Q: A glutamate on a loop of the target, a phosphopantetheine-binding protein from Ktedonobacter, sits among the arginines of a nanobody binder.

The target is: MAKDSGQATVSSRVYEILRPYAEGIALTPETHLSDDLNIDSIELVEVGVALEKEFSNKRFTITGLKSCPTVQDLVKLVEQTVAAEQVQSV

The starting nanobody is: QVQLVESGGGLVRPGGSLRLSCAASGSISSMSGVGWYRQAPGKQRELVARIFRNGRTRYADSVKGRFTISRDNAKNAVYLQMNSLKPEDTAVYYCNALRRGPRLINYWGQGTQVTVSS

This is the structural model for those sequences.
Amino acid sequence: MAKDSGQATVSSRVYEILRPYAEGIALTPETHLSDDLNIDSIELVEVGVALEKEFSNKRFTITGLKSCPTVQDLVKLVEQTVAAEQVQSV
Amino acid sequence: QVQLVESGGGLVRPGGSLRLSCAASGSISSMSGVGWYRQAPGKQRELVARIFRNGRTRYADSVKGRFTISRDNAKNAVYLQMNSLKPEDTAVYYCNALRRGPRLINYWGQGTQVTVSS
């Protein structure tokens, strides 16, 4: 946190993954993925794939992603998933 | 891969109505959204209306309640019903088809002129 490059934080990386879907709408923690960005199920799968590519060795199921109505909810899900990184299974 | 052709533009008095049509060659049903942009002289192109693959719509604040976008997938066409037209609506209107994602793809029509004048 003391030396934030803007590309290192989980939050900033999630925002960059969502930006192609925002169509110039400002992304805020309160922005709704479905209601504000109109992300449908096909696009949500694409977001999941992008998250798995960005955060190696982590899985993001469609069910888990659907439980995240806002950008902040998605960031929290990703942060929690990444925080469990030290308990990686073999 | 997708070609878009607009029609229905013209000259109309304030308070009048026009219906724009956009015929597509190639499937628009798989696109994230289809819609209309407009560009007035000396201004940036701006989103007017979009209908998304799931049927949800988005409108610019300046046209809400006056304009209605619709889609006919069987005819591969998009429509913009414009009511209560104002001089400020004068612009070239462009049909657009959008695929969102890691590789953003936009297809554009050539535009149709709408002029709202006394």
């Amino acid at each position: 946190m003391a030396k934030d490059s803007g590309q290192a934080t989980v939050s900033s990386r999630v925002y960059e993954i969502l930006r192609p879907y925002a169509e110039g709408i400002a992304l805020t923690p309160e922005t709704h993925l479905s209601d504000d960005l109109n992300i449908d199920s096909i696009e949500l799968v694409e977001v999941g794939v992008a998250l798995e590519k960005e955060f190696s060795n982590k899985r993001f199921t469609i069910t888990g992603l659907k439980s995240c109505p806002t950008v902040q909810d998605l960031v929290k899900l990703v942060e929690q998933t990444v925080a469990a990184e030290q308990v990686q299974s073999v | 891969q997708v070609q878009l052709v607009e029609s229905g533009g013209g000259l109309v008095r304030p308070g009048g109505s026009l219906r724009l049509s956009c015929a597509a060659s190639g499937s628009i049903s798989s696109m994230s959204g289809v819609g209309w942009y407009r560009q007035a002289p000396g201004k940036q192109r701006e989103l007017v209306a979009r209908i998304f693959r799931n049927g949800r719509t988005r409108y610019a604040d300046s046209v809400k309640g006056r304009f209605t976008i619709s889609r006919d997938n069987a005819k591969n066409a998009v429509y913009l019903q414009m009511n209560s037209l104002k001089p400020e609506d004068t612009a070239v209107y462009y049909c657009n088809a959008l695929r969102r994602g890691p590789r953003l793809i936009n297809y554009w029509g050539q535009g149709t002129q709408v002029t709202v004048s006394s």

How do they meet?

A: All structures and binding effects here are predicted by computer, not measured in a laboratory. That glutamate, target E23, forms salt bridges with binder R50 and R58 in CDR2 and R100 in CDR3, while binder L98 rests against it. Elsewhere the nanobody meets target Y21 and an acid-rich stretch from S34 to E43. This design is our initial baseline, the standard each variant has to beat.

Q: Is the F52I and R53H variant a gain, a loss or neutral for binding?

A: A large predicted loss. In the baseline's CDR2, F52 lies against target N38, while R53 pairs with target D40 and touches I42. The variant has no reliable placement, so its contacts are unknown. Losing the phenyl ring, the positive charge or both may be responsible.

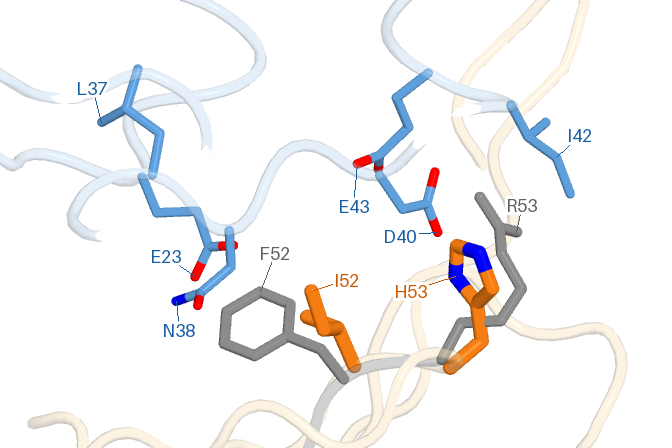
F52I and R53H overlaid on the baseline pose, with old side chains gray, new ones orange and target residues, including N38, D40 and I42, blue. Each close-up shows one of several predicted models, with close polar atoms joined by dashes; only those that persist from model to model count as bonds in the text.

Q: Does the nanobody bind better with R56Y and R100G?

A: No, it is predicted to bind far worse. R56, in CDR2, contacts target S34, D35 and N38. R100 bridges target E23 and E43 and hydrogen-bonds to the backbone of Y21, L37 and N38. Glycine has no side chain for that work, and no dependable complex emerges.

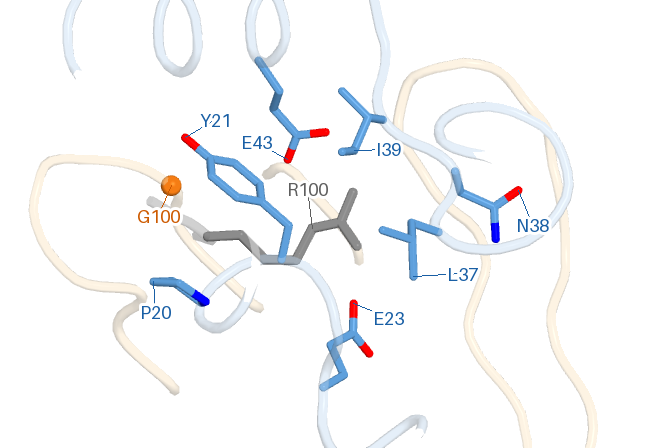
R100G overlaid on the baseline pose near target Y21, E23 and E43.

Q: With S32D and R56T, is binding tightened or loosened?

A: Greatly loosened, by the look of the prediction. S32, in CDR1, hydrogen-bonds to target E43, which an aspartate might repel. Threonine also cannot keep the salt bridge from R56 to target D35. Where the new side chains land is uncertain.

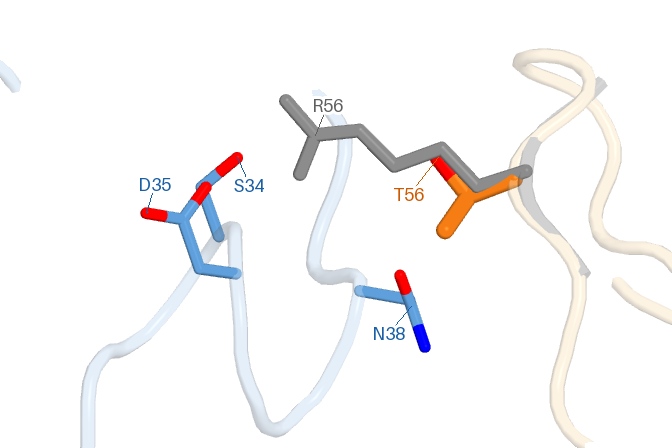
R56T overlaid on the baseline pose near target S34, D35 and N38.

Q: Suppose F52Y and R100Y are introduced. What happens to binding?

A: It is expected to weaken sharply, with no clear docking position. Tyrosine preserves the ring that F52 offers target N38, but at position 100 it supplies no positive charge for target E23 and E43, a plausible cost.

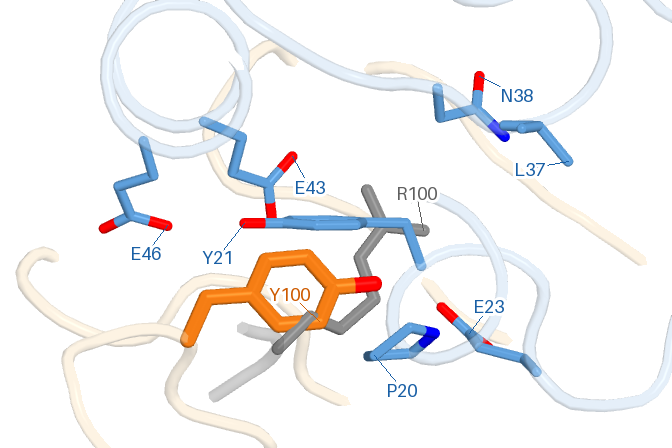
R100Y overlaid on the baseline pose among target Y21, E23 and E43.

Q: How would you label R53N with R56H: gain, loss or neutral?

A: A large computed loss. These arginines pair with target D40 and D35, respectively. Shorter, mostly uncharged side chains presumably attract this acidic stretch less, though the model cannot place them reliably.

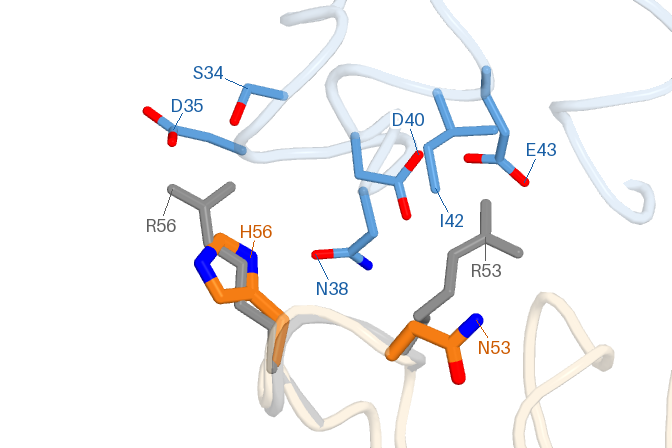
R53N and R56H overlaid on the baseline pose near target D35, N38 and D40.

Q: Is binding better with N54R and R100F?

A: No, far worse in the prediction, and the arrangement is unresolved. N54, in CDR2, only grazes target N38 and D40. An arginine there restores the net charge lost at position 100, so overall charge alone seems insufficient.

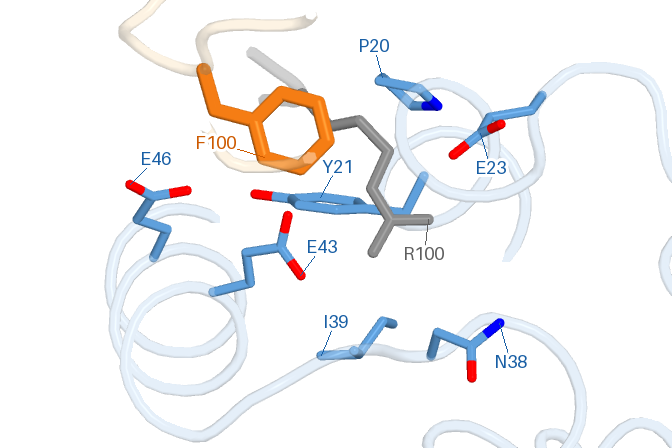
R100F overlaid on the baseline pose beside target Y21, E23 and E43.

Q: Do F52N and R53W tighten or loosen binding?

A: They loosen it greatly, according to the model, which finds no convincing fit. Asparagine offers target N38 less surface than phenylalanine does. Tryptophan could in principle cover target I42, but cannot reproduce the salt bridge to D40.

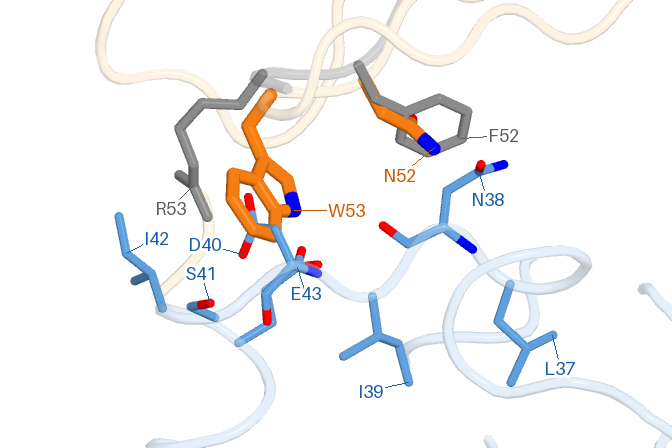
F52N and R53W overlaid on the baseline pose near target N38, D40 and I42.

Q: What if F52H and R100D go in?

A: Predicted binding falls steeply, leaving no trustworthy contacts. Histidine changes the ring beside target N38, while aspartate reverses the charge between target E23 and E43. Repulsion from those glutamates is a reasonable suspicion.

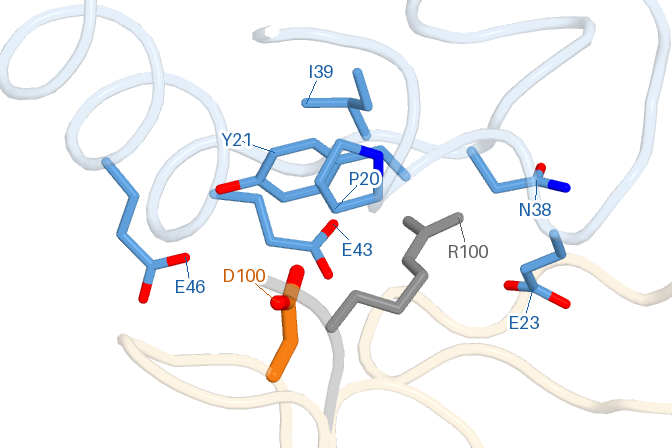
R100D overlaid on the baseline pose near target E23, E43 and E46.

Q: Gain, loss or neutral for S32K with R100I?

A: A large modelled loss. Both original residues contact target E43. Lysine might seem suited to that acid, but apparently cannot make up for the missing serine and arginine interactions. The variant's position stays uncertain.

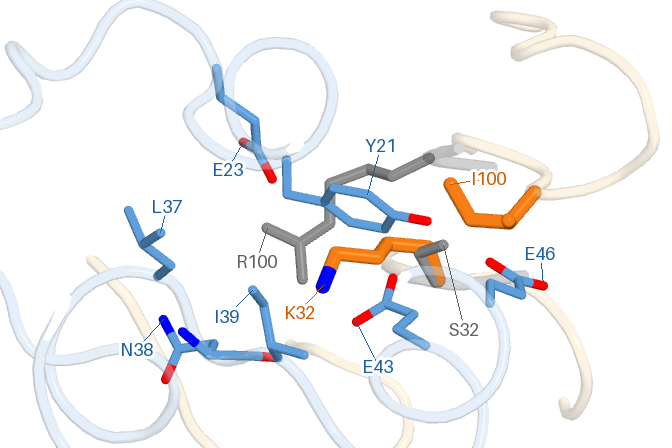
S32K and R100I overlaid on the baseline pose near target Y21, E23 and E43.

Q: Does the nanobody bind better with G101V and L104G?

A: No, worse by the prediction. In CDR3, G101 skims target P20, Y21 and E46, and L104 skims P20. Such faint contacts do not explain why the variant lacks a reliable placement; altered loop shape is one possibility.

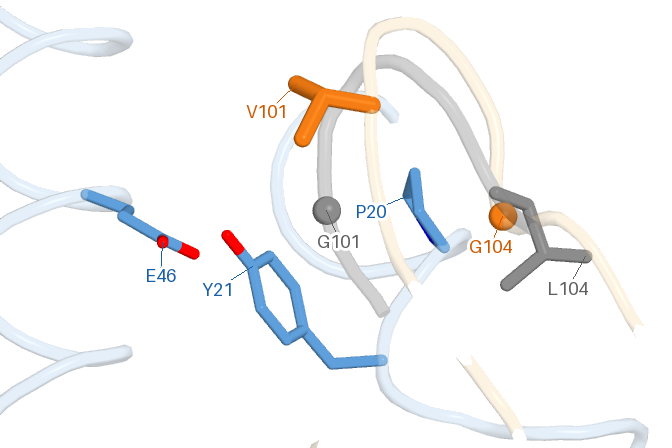
G101V and L104G overlaid on the baseline pose beside target P20, Y21 and E46.

Q: With R100K and P102V, is binding tighter or looser?

A: Much looser in the model, with no settled complex. Lysine keeps the charge but lacks arginine's flat, branched hydrogen-bonding group, which may suit the target backbone here. P102 hardly reaches target Y21, yet could stiffen CDR3, so either replacement might matter.

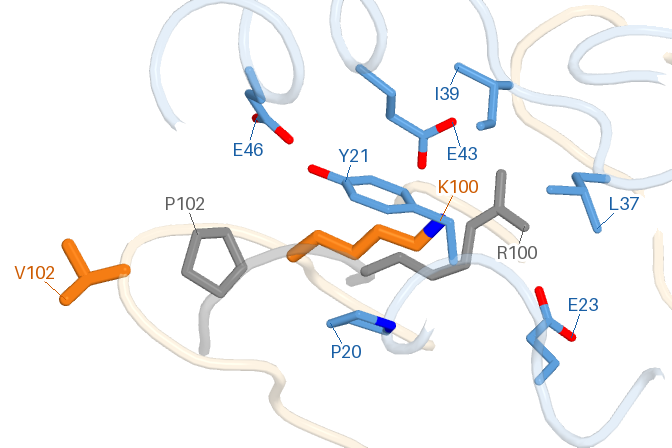
R100K and P102V overlaid on the baseline pose near target Y21, E23 and E43.

Q: Suppose the nanobody carries S32K and F52S. What follows?

A: Binding is expected to weaken greatly. Lysine may be too long where S32 meets target E43, and serine removes the ring against target N38. The predicted arrangement is too uncertain to distinguish these explanations.

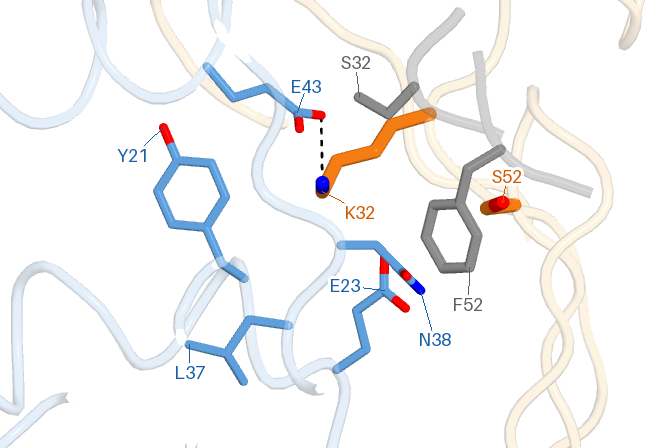
S32K and F52S with target residues including N38 and E43.

Q: Is R50K with G101A a gain, a loss or neutral?

A: A predicted loss. K50 keeps the salt bridge to target E23, and A101 now rests against target E46, which glycine only brushes. Meanwhile, binder R56 loses its packing against target N38. These mixed changes give no clear cause, and the starting design remains the baseline.

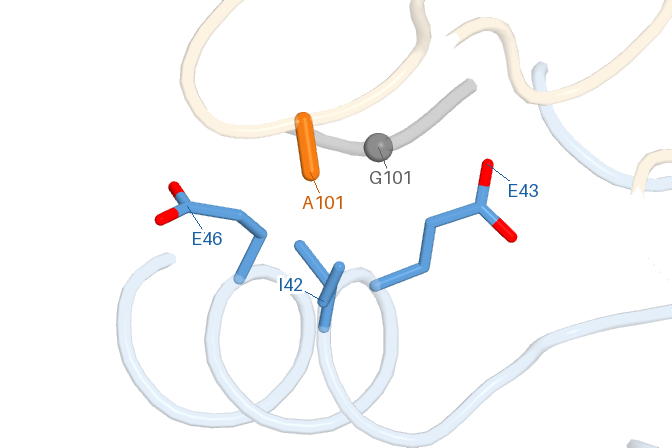
G101A near target I42, E43 and E46, with the old binder overlaid on the new pose.

Q: Is binding better with R56V and L104S?

A: Yes, it is predicted to be better. V56 gives up arginine's hydrogen bonds to target S34 and salt bridge to D35, but stays against N38. S104, like leucine, scarcely touches target P20. Binder N54 gains a hydrogen bond to target N38, while binder R58 loses its bridge to E23. Compact valine may let CDR2 settle around N38, though its effect is not isolated. Both replacements enter the baseline.

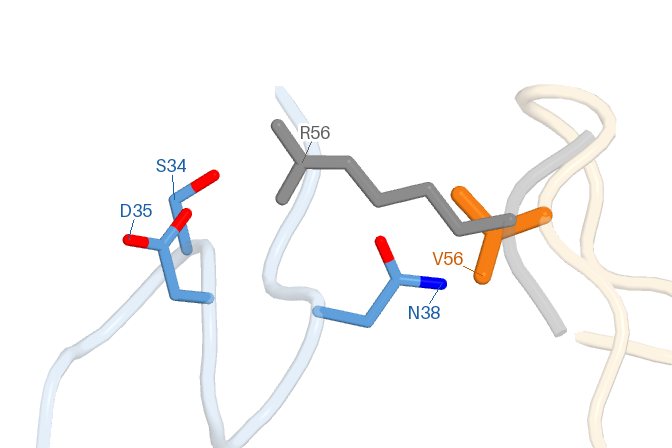
R56V beside target S34, D35 and N38.

Q: Do S32H and V56P tighten or loosen binding from there?

A: They loosen it greatly in the prediction, and no credible placement remains. Histidine may crowd the spot where S32 bonds to target E43. Proline restricts the backbone and might distort CDR2 where V56 meets target N38.

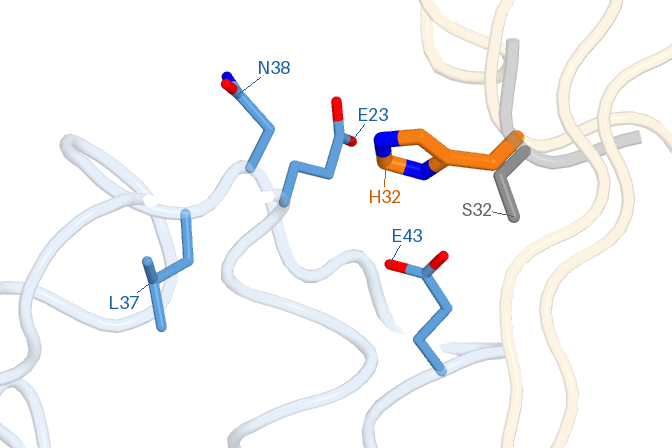
S32H with target E23, L37, N38 and E43.

Q: What happens if N54S and S104W are introduced?

A: Computed binding weakens sharply. Serine may be too short to keep the hydrogen bond from N54 to target N38, and tryptophan adds bulk beside target P20. Without a dependable structure, both explanations are tentative.

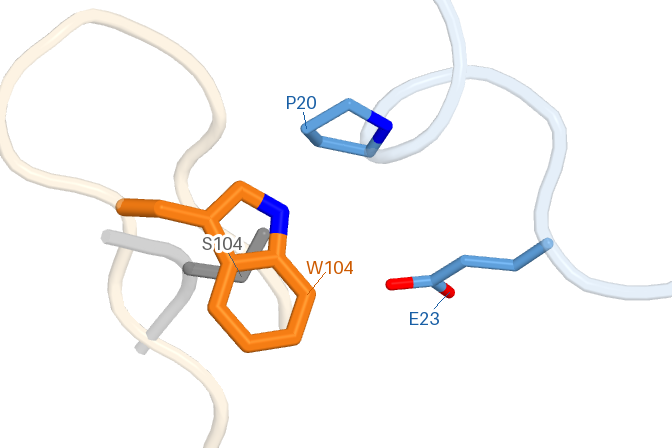
S104W with target P20 and E23.

Q: Which label fits F52Y with R100H: gain, loss or neutral?

A: Loss, predicted to be large, with the docking unresolved. Histidine is shorter than arginine and mostly neutral, so it probably cannot link target E23 and E43. F52Y, beside target N38, again accompanies an R100 replacement, leaving its own effect unknown.

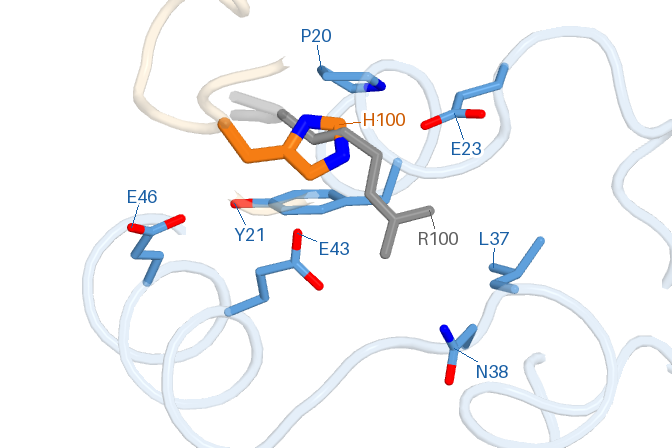
R100H overlaid on the baseline pose among target Y21, E23 and E43.

Q: Does the nanobody bind better with R53L and R100T?

A: No, the model has it far worse and cannot place it securely. Neither new side chain is charged, so the likely cost is the arginines' salt bridges to target D40, E23 and E43.

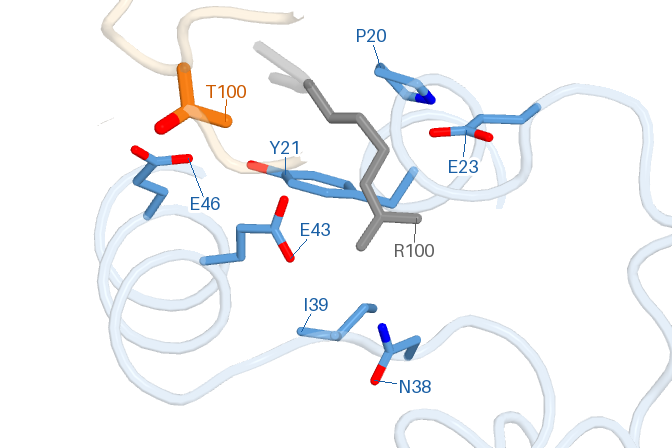
R100T overlaid on the baseline pose near target Y21, E23 and E43.

Q: With R50K and L98N, is binding tightened or loosened?

A: Tightened, by the look of the prediction. K50 preserves the salt bridge to target E23, and N98 hydrogen-bonds to that glutamate where leucine merely leans on it. An amide plausibly suits a carboxylate better than a hydrocarbon does, but neither replacement is tested alone. Both join the baseline.

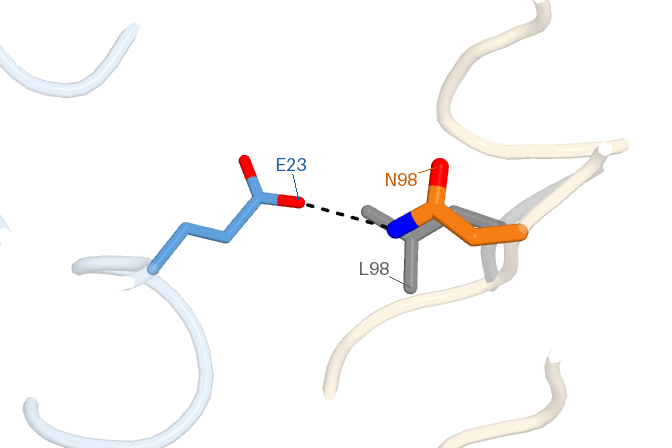
L98N beside target E23.

Q: Which design is best overall?

A: The one carrying R50K, R56V, L98N and L104S: QVQLVESGGGLVRPGGSLRLSCAASGSISSMSGVGWYRQAPGKQRELVAKIFRNGVTRYADSVKGRFTISRDNAKNAVYLQMNSLKPEDTAVYYCNANRRGPRSINYWGQGTQVTVSS

It is predicted to bind far better than the start, with moderate confidence in its interface. In this complex, binder R58 again bridges to target E23, and binder R53 reaches target E43 as well as D40.

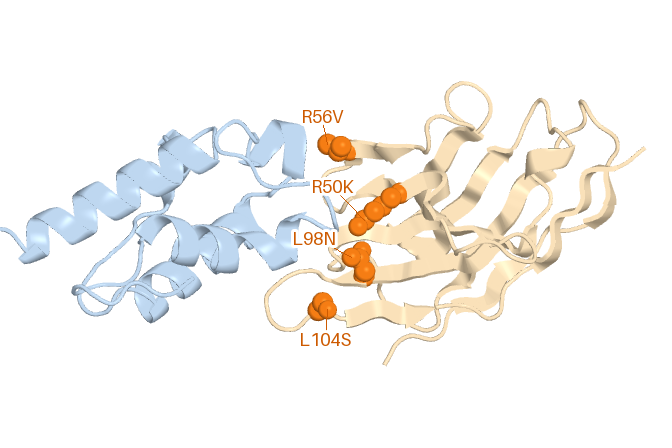
The whole final complex, with the target pale blue, the binder pale orange and side chains that differ from the start as orange spheres.

Q: What does this target want from a binder?

A: The predictions favor well-placed positive charges and hydrogen-bond donors. Binder R100 appears central, linking target E23, E43 and nearby backbone. Every variant replacing it fares far worse, even with lysine, although each carries another replacement too. The favored design surrounds target E23 with basic K50 and R58 and polar N98, and meets target D40 and E43 with R53, alongside small, polar S32 at E43. Around target N38 it uses aromatic F52, hydrogen-bonding N54 and compact V56, so position 56 need not be charged.

With the same caution about paired replacements, the predictions argue against giving up R100, R53 or F52, putting bulk or charge at position 32, enlarging G101, or introducing proline at position 56.